# An antibody Fv against an AsnC family transcriptional regulator

The binder covers an arginine-rich helical surface and its neighbouring loops on the target, an AsnC family transcriptional regulator from Alphaproteobacteria. All structures and effects described here are a model's predictions, and none has been verified by measurement.

Target sequence: MLGEIGVADTPEKCIVVAMKVLDPFDIALLNALQADNRATADALARTVALSPSAITRRIRRLKDSGVIDRDVSVLSPALAGRRLSAIVQIQLHDHAEEAGLAVLRQRLLASNHVQSCLEVSGSFDLFLTVTARDMAEFNAFADTMLAKDAAIRRYETSFVKKALKQTLAIPLDARDAG

Starting Fv: VH: QVQLQESGPGLVKPSETLSLTCTVSGGSISDPKYFWGWIRQPPGKGLEWIGSIFYSGITYYNPSLKSRVTISVDTSKNQFSLKMNSMTAADTAVYYCARQDTDYDSSSGQIILREFAYWGQGTLVTVSS VL: QSALTQPPSVSGAPGQRVAISCTGSSAYIGPDNEVHWYQQLPRTAPKLLIYGNRDRDSGVPDRFSGSQSGTSASLVITGLQPEDEADYFCQSTESGSNYVVFGTGTKVTVL

The two are predicted to dock like this:
């Protein structure tokens, strides 16, 4: 059973992989593309023992089947470096009703300021990464979205001083092949 | 960029053997990603695959021609060749060599012969009595 | 008795859309048997256009597209140009045997 219930940011995009088993060539391609999505089929053919046309066809199938979910651009740190980044940890009330929690989750998911929203274990219940233009914009976000929500008991904000590493890569190996 | 060039006689007498050679340049015939194929086309008609060979000698043939066709490879010369016995007027055609792309079946690991991305210019072989 | 059948000819005016069918049995066209397409200009070697049902070879204009459904494949040319007048062949490979087959060929005439 696909057991990742309720925490995905895109539940309607939770695509069941269409029974296709990944082989070692697929794994090599996926690892290479996670490192550089601009790699051409010709370049990939130097390290993966498939022709460029076979590589192109496989990449298309991996996208069509949903194994490769989407392509996005990662912006230069220099362009984004004037942005405020924060980690917000939220503790929910013990008595919070599920309907109120669902509304809060939907609101956080819809906000362009919220880059990630994770349900976590421990002293806090939600872990957010938040971006804002400046402190005034962050405060408006916090006042509107967090401070006035009845389900939130408290929240703690840690502002990011320097992003040392941020990656979405999922490294694969032979255990991921069928 | 890989290039292929057919060479051999343009005229063959009936009942004799056709012998053609394809010279590969700009790439290696020993490249394990590719098979090397022979295809023919009678004047004004369609394309007919004759067979394809891997540098190790593994060969696939068109079943209708297999009894009289031999394809071989010479890795030291970067060449592969076609011999076709018992030529008749029906064998008059343009003969092409081509590089064939491959893939592998994920469950069996068996090679799958696919498209021909690079072709020679072709050589007309006429069978005339 | 060809394993892959195409109409002998199709025609269209410049700018129009033409479609070329390629039909066969499930041994030659199906989920495990992808179709490739070639253009052959007069007195020249065939040139690969489409491989793997729908992927364009390098340098092929996007007005050429391919698709496959059931035991049939199709090559579509939109925005027909005079230089598209040529013979077009489909090709597939029989599963298991690696028997390579070409279609009967279609002459495209630009009116």
């Amino acid at each position: 059973m696909l057991g990742e219930i309720g925490v995905a940011d895109t539940p309607e995009k939770c695509i069941v992989v269409a029974m296709k088993v990944l082989d070692p060539f697929d794994i090599a391609l996926l690892n290479a593309l996670q490192a550089d999505n601009r790699a051409t089929a010709d370049a990939l053919a130097r390290t993966v023992a498939l022709s460029p046309s076979a590589i192109t066809r496989r990449i298309r199938r991996l996208k069509d089947s949903g194994v490769i979910d989407r392509d996005v651009s990662v912006l230069s740190p220099a362009l984004a470096g004037r942005r405020l980044s924060a980690i917000v940890q939220i503790q929910l009330h013990d008595h919070a009703e599920e309907a109120g929690l669902a509304v809060l989750r939907q609101r956080l998911l819809a906000s362009n300021h919220v880059q990630s929203c994770l349900e976590v274990s421990g002293s806090f219940d939600l872990f957010l990464t938040v971006t804002a233009r400046d402190m005034a914009e962050f405060n408006a976000f916090a006042d509107t979205m967090l401070a006035k929500d009845a389900a939130i008991r408290r929240y703690e904000t840690s502002f990011v001083k320097k992003a040392l590493k941020q990656t979405l890569a999922i490294p694969l190996d032979a255990r991921d092949a069928g | 960029q890989v290039q292929l060039q057919e060479s051999g006689p343009g005229l063959v007498k009936p009942s004799e053997t056709l012998s053609l050679t394809c010279t590969v340049s700009g790439g290696s015939i020993s490249d394990p990603k590719y098979f090397w194929g022979w295809i023919r086309q009678p004047p004004g008609k369609g394309l007919e695959w004759i067979g394809s060979i891997f540098y190790s000698g593994i060969t696939y043939y068109n079943p209708s021609l297999k009894s009289r066709v031999t394809i071989s490879v010479d890795t030291s010369k970067n060449q592969f060749s076609l011999k076709m016995n018992s030529m008749t007027a029906a064998d008059t055609a343009v003969y092409y060599c081509a590089r064939q792309d491959t893939d592998y079946d994920s469950s069996s690991g068996q090679i799958i012969l696919r498209e021909f991305a690079y072709w020679g210019q072709g050589t007309l072989v006429t069978v005339s009595s | 008795q060809s394993a892959l059948t195409q109409p002998p000819s199709v025609s269209g005016a410049p700018g129009q859309r033409v479609a070329i069918s390629c039909t066969g049995s499930s041994a030659y066209i199906g989920p495990d048997n992808e179709v490739h397409w070639y253009q052959q200009l007069p007195r020249t070697a065939p040139k690969l256009l489409i491989y793997g049902n729908r992927d364009r070879d390098s340098g092929v204009p996007d007005r050429f597209s391919g698709s496959q459904s059931g035991t049939s494949a199709s090559l579509v040319i939109t925005g027909l140009q005079p230089e598209d007048e040529a013979d077009y062949f489909c090709q597939s490979t029989e599963s298991g045997s690696n028997y390579v087959v070409f279609g009967t060929g279609t002459k495209v005439t630009v009116l």

Binder residues are marked HC (heavy chain) or LC (light chain), and unmarked residues belong to the target. Numbering runs sequentially along each chain rather than following an antibody scheme.

## Trial 1: LC p.Gly52Asn

LC Gly52, in CDR-L2, has no steady contact with the target. Replacing it with asparagine strengthens predicted binding, and the mutation is carried forward.

The new side chain hydrogen-bonds to the Ser53 backbone and lies against Arg57, while HC Asp101 loses its bond to Ser53. A small amide probably suits this spot because it reaches polar groups that glycine cannot.

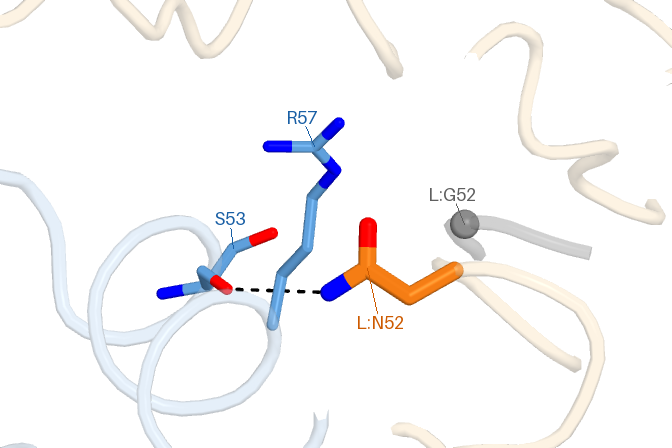
LC p.Gly52Asn beside Ser53 and Arg57, with the old side chain gray, the new one orange and target residues blue. Each close-up shows one of several predicted models, with close polar atoms joined by dashes; the discussion ignores those that don't recur across predictions.

## Trial 2: HC p.Lys33Asn, HC p.Arg114Tyr, LC p.Gly96Ser

HC Lys33 (CDR-H1) rests on Ala49, Leu50 and Ser51. HC Arg114 (CDR-H3) presses against the like-charged Arg57, and LC Gly96 (CDR-L3) makes no lasting contact. Relative to the best design so far, predicted binding improves, and all three mutations are kept.

HC Tyr114 lies on Arg57 and hydrogen-bonds to Arg61. HC Asn33 retains Leu50 and Ser51, and LC Ser96 stays clear. Arg57 gains a salt bridge from HC Glu115 and a hydrogen bond from LC Asn52 but loses its bridge to HC Asp103, while HC Tyr104 leaves Phe25 and Leu50. Less positive charge facing the helix is a plausible explanation, though no mutation is isolated.

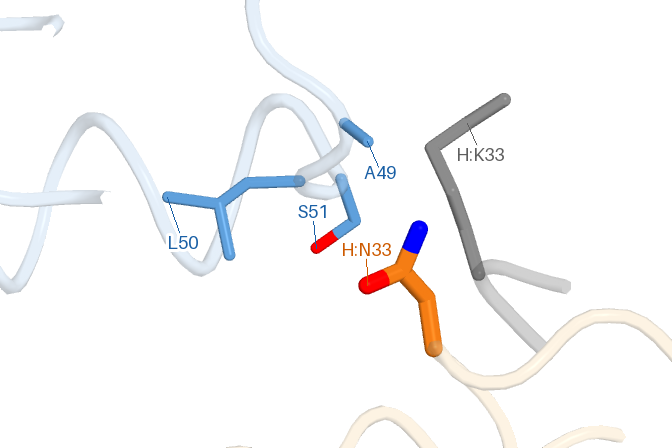
HC p.Lys33Asn with Ala49, Leu50 and Ser51.

## Trial 3: LC p.Tyr51Leu, LC p.Asn52Leu, LC p.Asp55Gly

Framework residue LC Tyr51 sits against Ser53, LC Asn52 bonds to Arg57, and LC Asp55 (CDR-L2) forms a salt bridge with Arg60. With these mutations, predicted affinity falls sharply.

The binder shifts. LC Leu51 only grazes Ser53, LC Leu52 meets Ser53 and Thr56, and LC Gly55 loses Arg60. Arg57 gains bonds from HC Tyr114 and LC Glu34 but loses HC Glu115. Hydrophobic contact seems a poor substitute for the lost polar pairings.

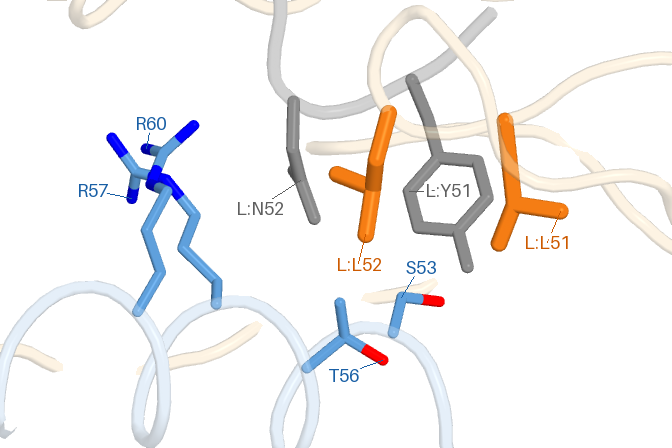
LC p.Asn52Leu and LC p.Tyr51Leu with Ser53, Thr56, Arg57 and Arg60.

## Trial 4: HC p.Tyr114Asp, LC p.Asn52Tyr, LC p.Asp55Leu

The outgoing HC Tyr114 contacts Arg57 and Arg61, LC Asn52 bonds to Arg57, and LC Asp55 pairs with Arg60. This combination greatly weakens predicted binding.

In a shifted pose, HC Asp114 finds no steady partner, while LC Tyr52 and LC Leu55 lean on arginines without bonding to them. HC Asp103 replaces HC Glu115 in bridging Arg57, and HC Tyr104 reaches Phe25 and Arg58. An added acid apparently offers little unless it can reach a positive group.

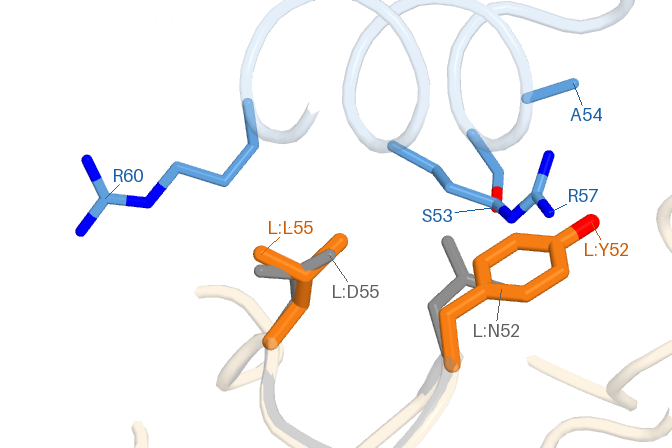
LC p.Asn52Tyr and LC p.Asp55Leu with Ser53, Ala54, Arg57 and Arg60, the old binder laid onto the new pose.

## Trial 5: HC p.Asp101Tyr, HC p.Asp103Ser, HC p.Ser107Thr, LC p.Asp55Asn

In CDR-H3, HC Asp101 bonds to Ser51 and bridges Arg57, HC Asp103 bridges Arg58, and HC Ser107 brushes Val21. LC Asp55 pairs with Arg60. Against the best design so far, predicted binding deteriorates severely.

The model cannot place this variant reliably, so its contacts are unknown. Removing the acidic partners of three arginines is the likely cause.

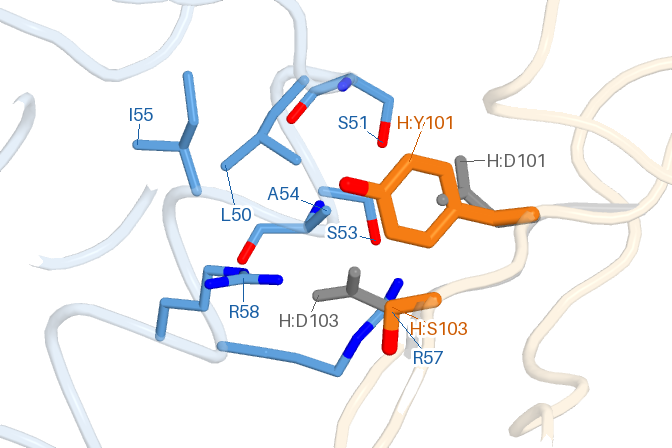
HC p.Asp101Tyr and HC p.Asp103Ser near Ser51, Arg57 and Arg58, laid onto the earlier pose.

## Trial 6: HC p.Tyr34Trp, HC p.Ser106Asp, HC p.Ser107Arg, LC p.Tyr51Ile

HC Tyr34 rests on Ser51 and LC Tyr51 on Ser53. HC Ser106 hydrogen-bonds to the backbone of Val21, which HC Ser107 skims. With these mutations, predicted affinity stays about where it was, and none is kept.

The pose moves, with HC Trp34 still on Ser51. HC Asp106 bridges Lys20, HC Asp105 bridges Arg61, and LC Asn52 bonds to Ser53. However, HC Arg107 brings positive charge against Arg61, LC Ile51 scarcely reaches Ser53, and HC Asn33 and LC Arg54 lose some packing. Gains and losses may cancel.

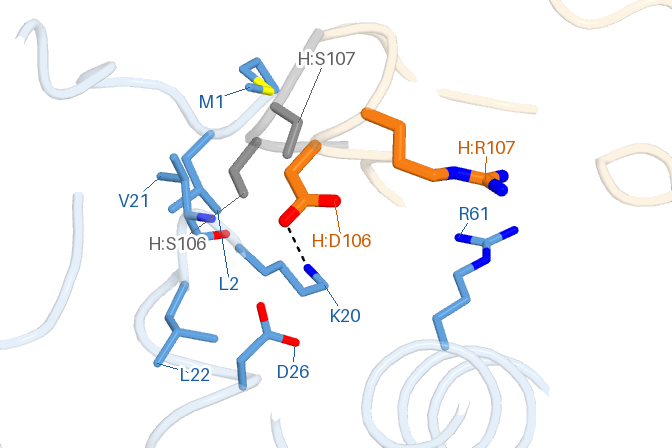
HC p.Ser106Asp and HC p.Ser107Arg near Lys20, Val21 and Arg61.

## Trial 7: HC p.Asp101Lys, HC p.Asp103Gln, LC p.Asn52Tyr

HC Asp101 holds Ser51 and Arg57, HC Asp103 holds Arg58, and LC Asn52 also bonds to Arg57. Replacing them weakens predicted binding substantially.

No dependable pose emerges. Two acids are gone, and the lysine would probably be repelled by Arg57.

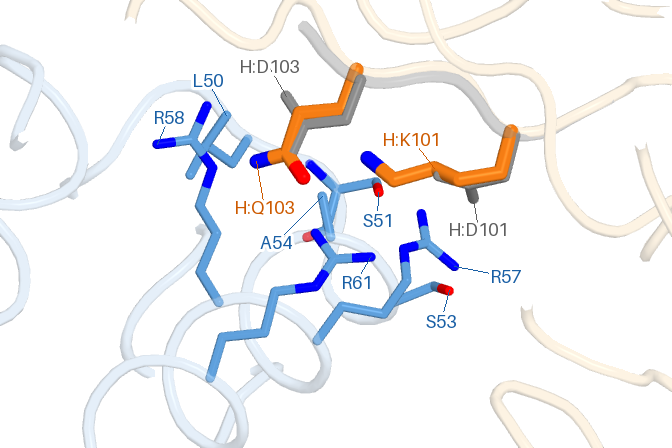
HC p.Asp103Gln and HC p.Asp101Lys near Ser51, Arg57 and Arg58, laid onto the earlier pose.

## Trial 8: HC p.Asp101Phe, HC p.Ser106Gly, HC p.Tyr114Phe, LC p.Arg54Lys

HC Asp101 bonds to Ser51 and Arg57, HC Ser106 to Val21, and HC Tyr114 to Arg61. LC Arg54 (CDR-L2) lies against the like-charged Arg60. Compared with the best design so far, modelled binding deteriorates markedly.

The variant's position is uncertain. All three HC mutations remove side-chain oxygens suited to this polar surface, while the lysine probably preserves the repulsion at Arg60.

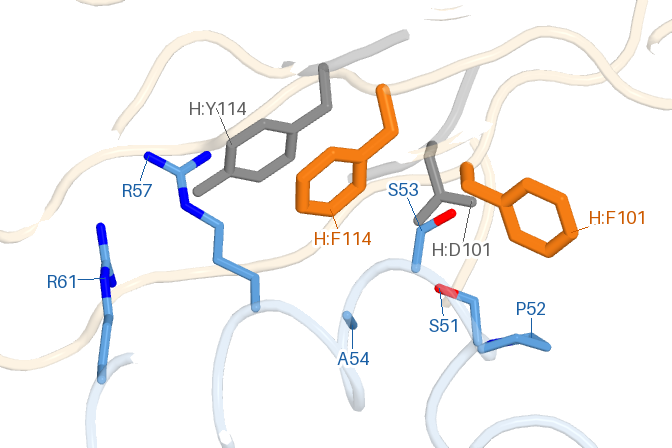
HC p.Asp101Phe and HC p.Tyr114Phe near Ser51, Arg57 and Arg61.

## Trial 9: HC p.Tyr104Trp, HC p.Ser106Leu, HC p.Tyr114Gln, LC p.Arg54Ser

HC Tyr104 grazes Arg58, HC Ser106 bonds to Val21, HC Tyr114 contacts Arg57 and Arg61, and LC Arg54 adjoins Arg60. With these mutations, computed affinity falls steeply.

There is no trustworthy pose to explain this. Losing the ring against Arg57 or crowding CDR-H3 could outweigh any relief from removing the LC arginine.

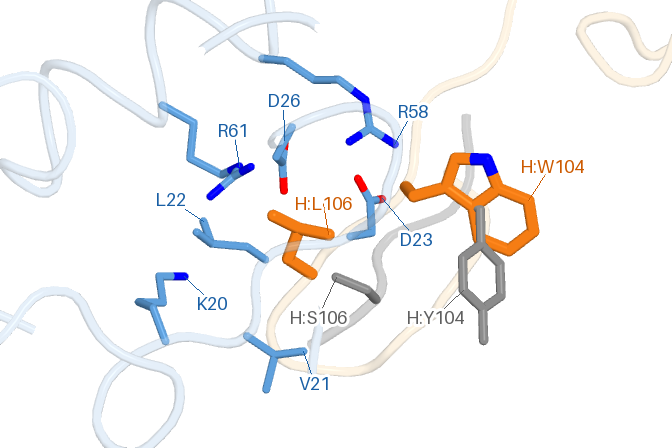
HC p.Ser106Leu and HC p.Tyr104Trp near Val21, Asp23, Arg58 and Arg61.

## Trial 10: HC p.Ser106Leu, HC p.Ser107Asp, HC p.Glu115Thr, LC p.Tyr51Gln

HC Ser106 and HC Ser107 sit by Val21. HC Glu115 bonds to Ser53 and bridges Arg57, and LC Tyr51 rests on Ser53. This set strongly weakens predicted binding.

The model settles on no clear arrangement. Threonine is shorter than glutamate and uncharged, so a lost Arg57 bridge is one suspect among several.

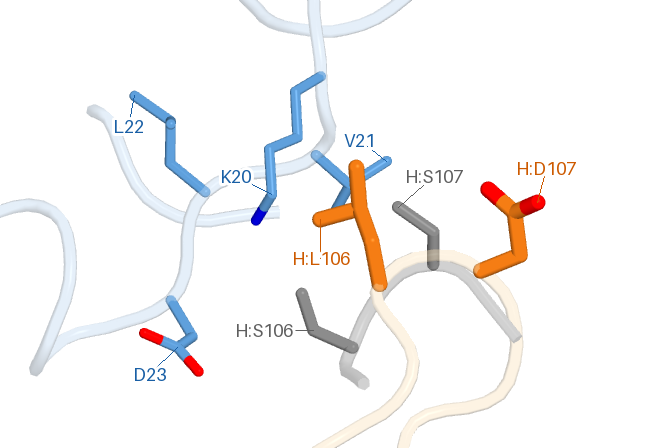
HC p.Ser106Leu and HC p.Ser107Asp with Lys20, Val21, Leu22 and Asp23, laid onto the earlier pose.

## Trial 11: LC p.Asp32Glu

LC Asp32, in CDR-L1, has no stable partner on the target. Relative to the best design so far, predicted binding remains essentially unchanged, and the mutation is not kept.

The longer acid just reaches Arg61 but forms no salt bridge, which may be too little to matter.

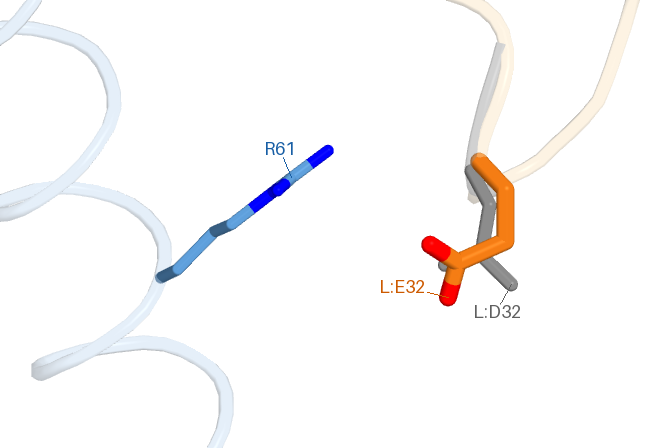
LC p.Asp32Glu with Arg61.

## Trial 12: HC p.Asp101Ser, HC p.Asp103Glu, HC p.Ser107Ile, HC p.Tyr114Val

HC Asp101 bonds to Ser51 and Arg57, HC Asp103 bridges Arg58, HC Ser107 brushes Val21, and HC Tyr114 contacts Arg57 and Arg61. With these mutations, predicted affinity drops a long way.

The complex cannot be modelled with confidence. HC Glu103 preserves a charge, but Arg57 stands to lose both an acid and an aromatic neighbour.

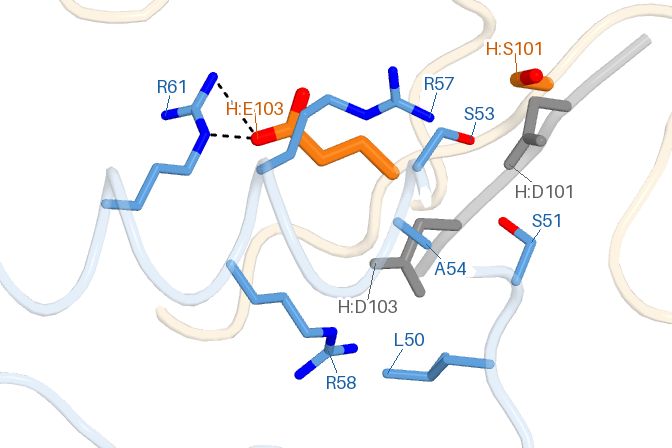
HC p.Asp103Glu and HC p.Asp101Ser near Ser51, Arg57 and Arg58.

## Trial 13: HC p.Phe54Tyr, LC p.Asp32Glu, LC p.Arg54Leu, LC p.Ser95Lys

LC Arg54 lies against Arg60, while HC Phe54 (CDR-H2), LC Asp32 and LC Ser95 (CDR-L3) have no steady target contacts. Together, the mutations strengthen predicted binding, and all four are carried forward.

LC Glu32 now bridges Lys20 and Arg61, with a backbone hydrogen bond to the latter. LC Leu54 packs against Arg60 without repelling it. HC Asp105 also bridges Arg61, LC Glu34 meets Arg57, and LC Asn52 bonds to the Ser53 backbone. HC Tyr54 stays clear, and LC Lys95 puts a positive charge near Arg61.

Since LC p.Asp32Glu alone makes little difference, the gain apparently needs its companions. Relief of the repulsion at Arg60 may let the light chain settle closer.

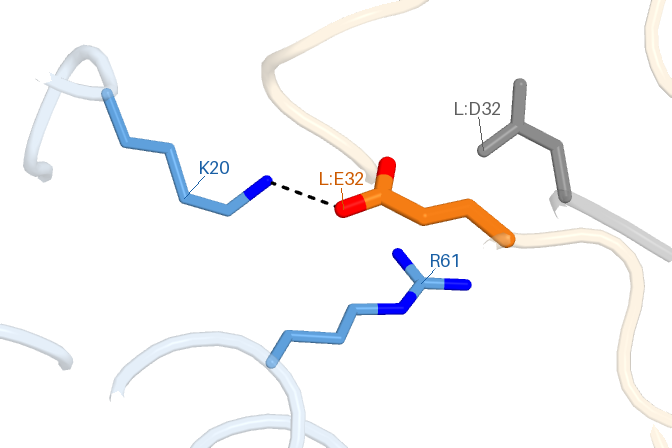
LC p.Asp32Glu with Lys20 and Arg61.

## Trial 14: HC p.Asn33Tyr, HC p.Tyr114Ala, LC p.Asn52Gly, LC p.Leu54Asp

HC Asn33 rests on Leu50 and Ser51, HC Tyr114 on Arg57, and LC Leu54 on Arg60. LC Asn52 hydrogen-bonds to Ser53 and Arg57. Against the best design so far, predicted binding deteriorates heavily.

No reliable pose is found. Reverting to LC Gly52 undoes the gain isolated in trial 1, and alanine offers Arg57 little to lie against. Both probably contribute.

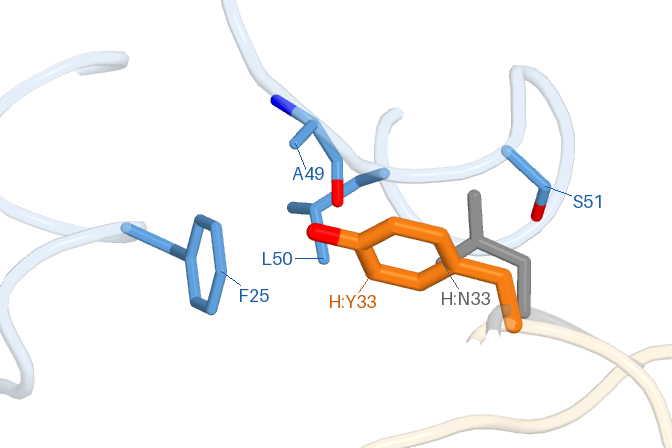
HC p.Asn33Tyr with Phe25, Ala49, Leu50 and Ser51, laid onto the earlier pose.

## The final design

The best design overall comes from trial 13 and combines the mutations of trials 1, 2 and 13. Its predicted binding is far better than that of the starting Fv, although confidence in the modelled interface is only moderate.

Final Fv: VH: QVQLQESGPGLVKPSETLSLTCTVSGGSISDPNYFWGWIRQPPGKGLEWIGSIYYSGITYYNPSLKSRVTISVDTSKNQFSLKMNSMTAADTAVYYCARQDTDYDSSSGQIILYEFAYWGQGTLVTVSS VL: QSALTQPPSVSGAPGQRVAISCTGSSAYIGPENEVHWYQQLPRTAPKLLIYNNLDRDSGVPDRFSGSQSGTSASLVITGLQPEDEADYFCQSTEKSSNYVVFGTGTKVTVL

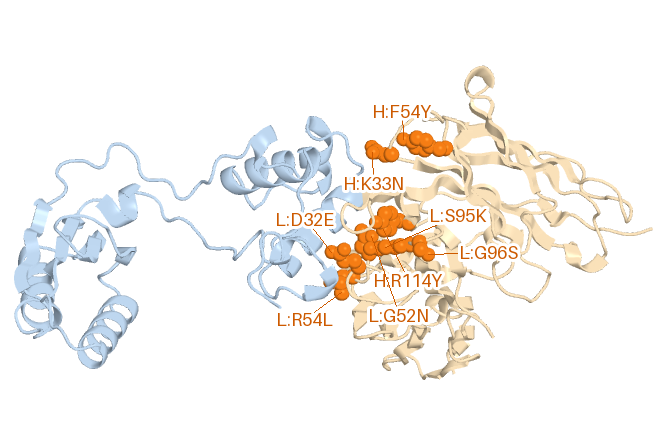
The final complex, with the target pale blue, the binder pale orange and side chains that differ from the start as orange spheres.

## What this target wants from a binder

The predictions favor well-placed acids around the basic helix: HC Asp101 and HC Glu115 for Arg57, HC Asp103 for Arg58, and LC Asp55 for Arg60. Arg61 pairs with HC Asp105, LC Glu34 and LC Glu32, the last of which also reaches Lys20.

Between these charges, they favor a small amide at LC 52 that bonds to Ser53 and Arg57, the only gain traced to a single mutation. Uncharged side chains appear to suit the positions lying against arginines, with tyrosine at HC 114 and leucine at LC 54. HC Asn33, HC Tyr34 and LC Tyr51 cover Leu50, Ser51 and Ser53.

The predictions argue against replacing HC Asp101, HC Tyr114, LC Asn52 or LC Asp55. Every trial that does so fares far worse, though always with other mutations present. Stripping several polar partners at once is best avoided, and so, probably, is placing positive charge directly against Arg57 or Arg60, although a lysine near Arg61 is tolerated.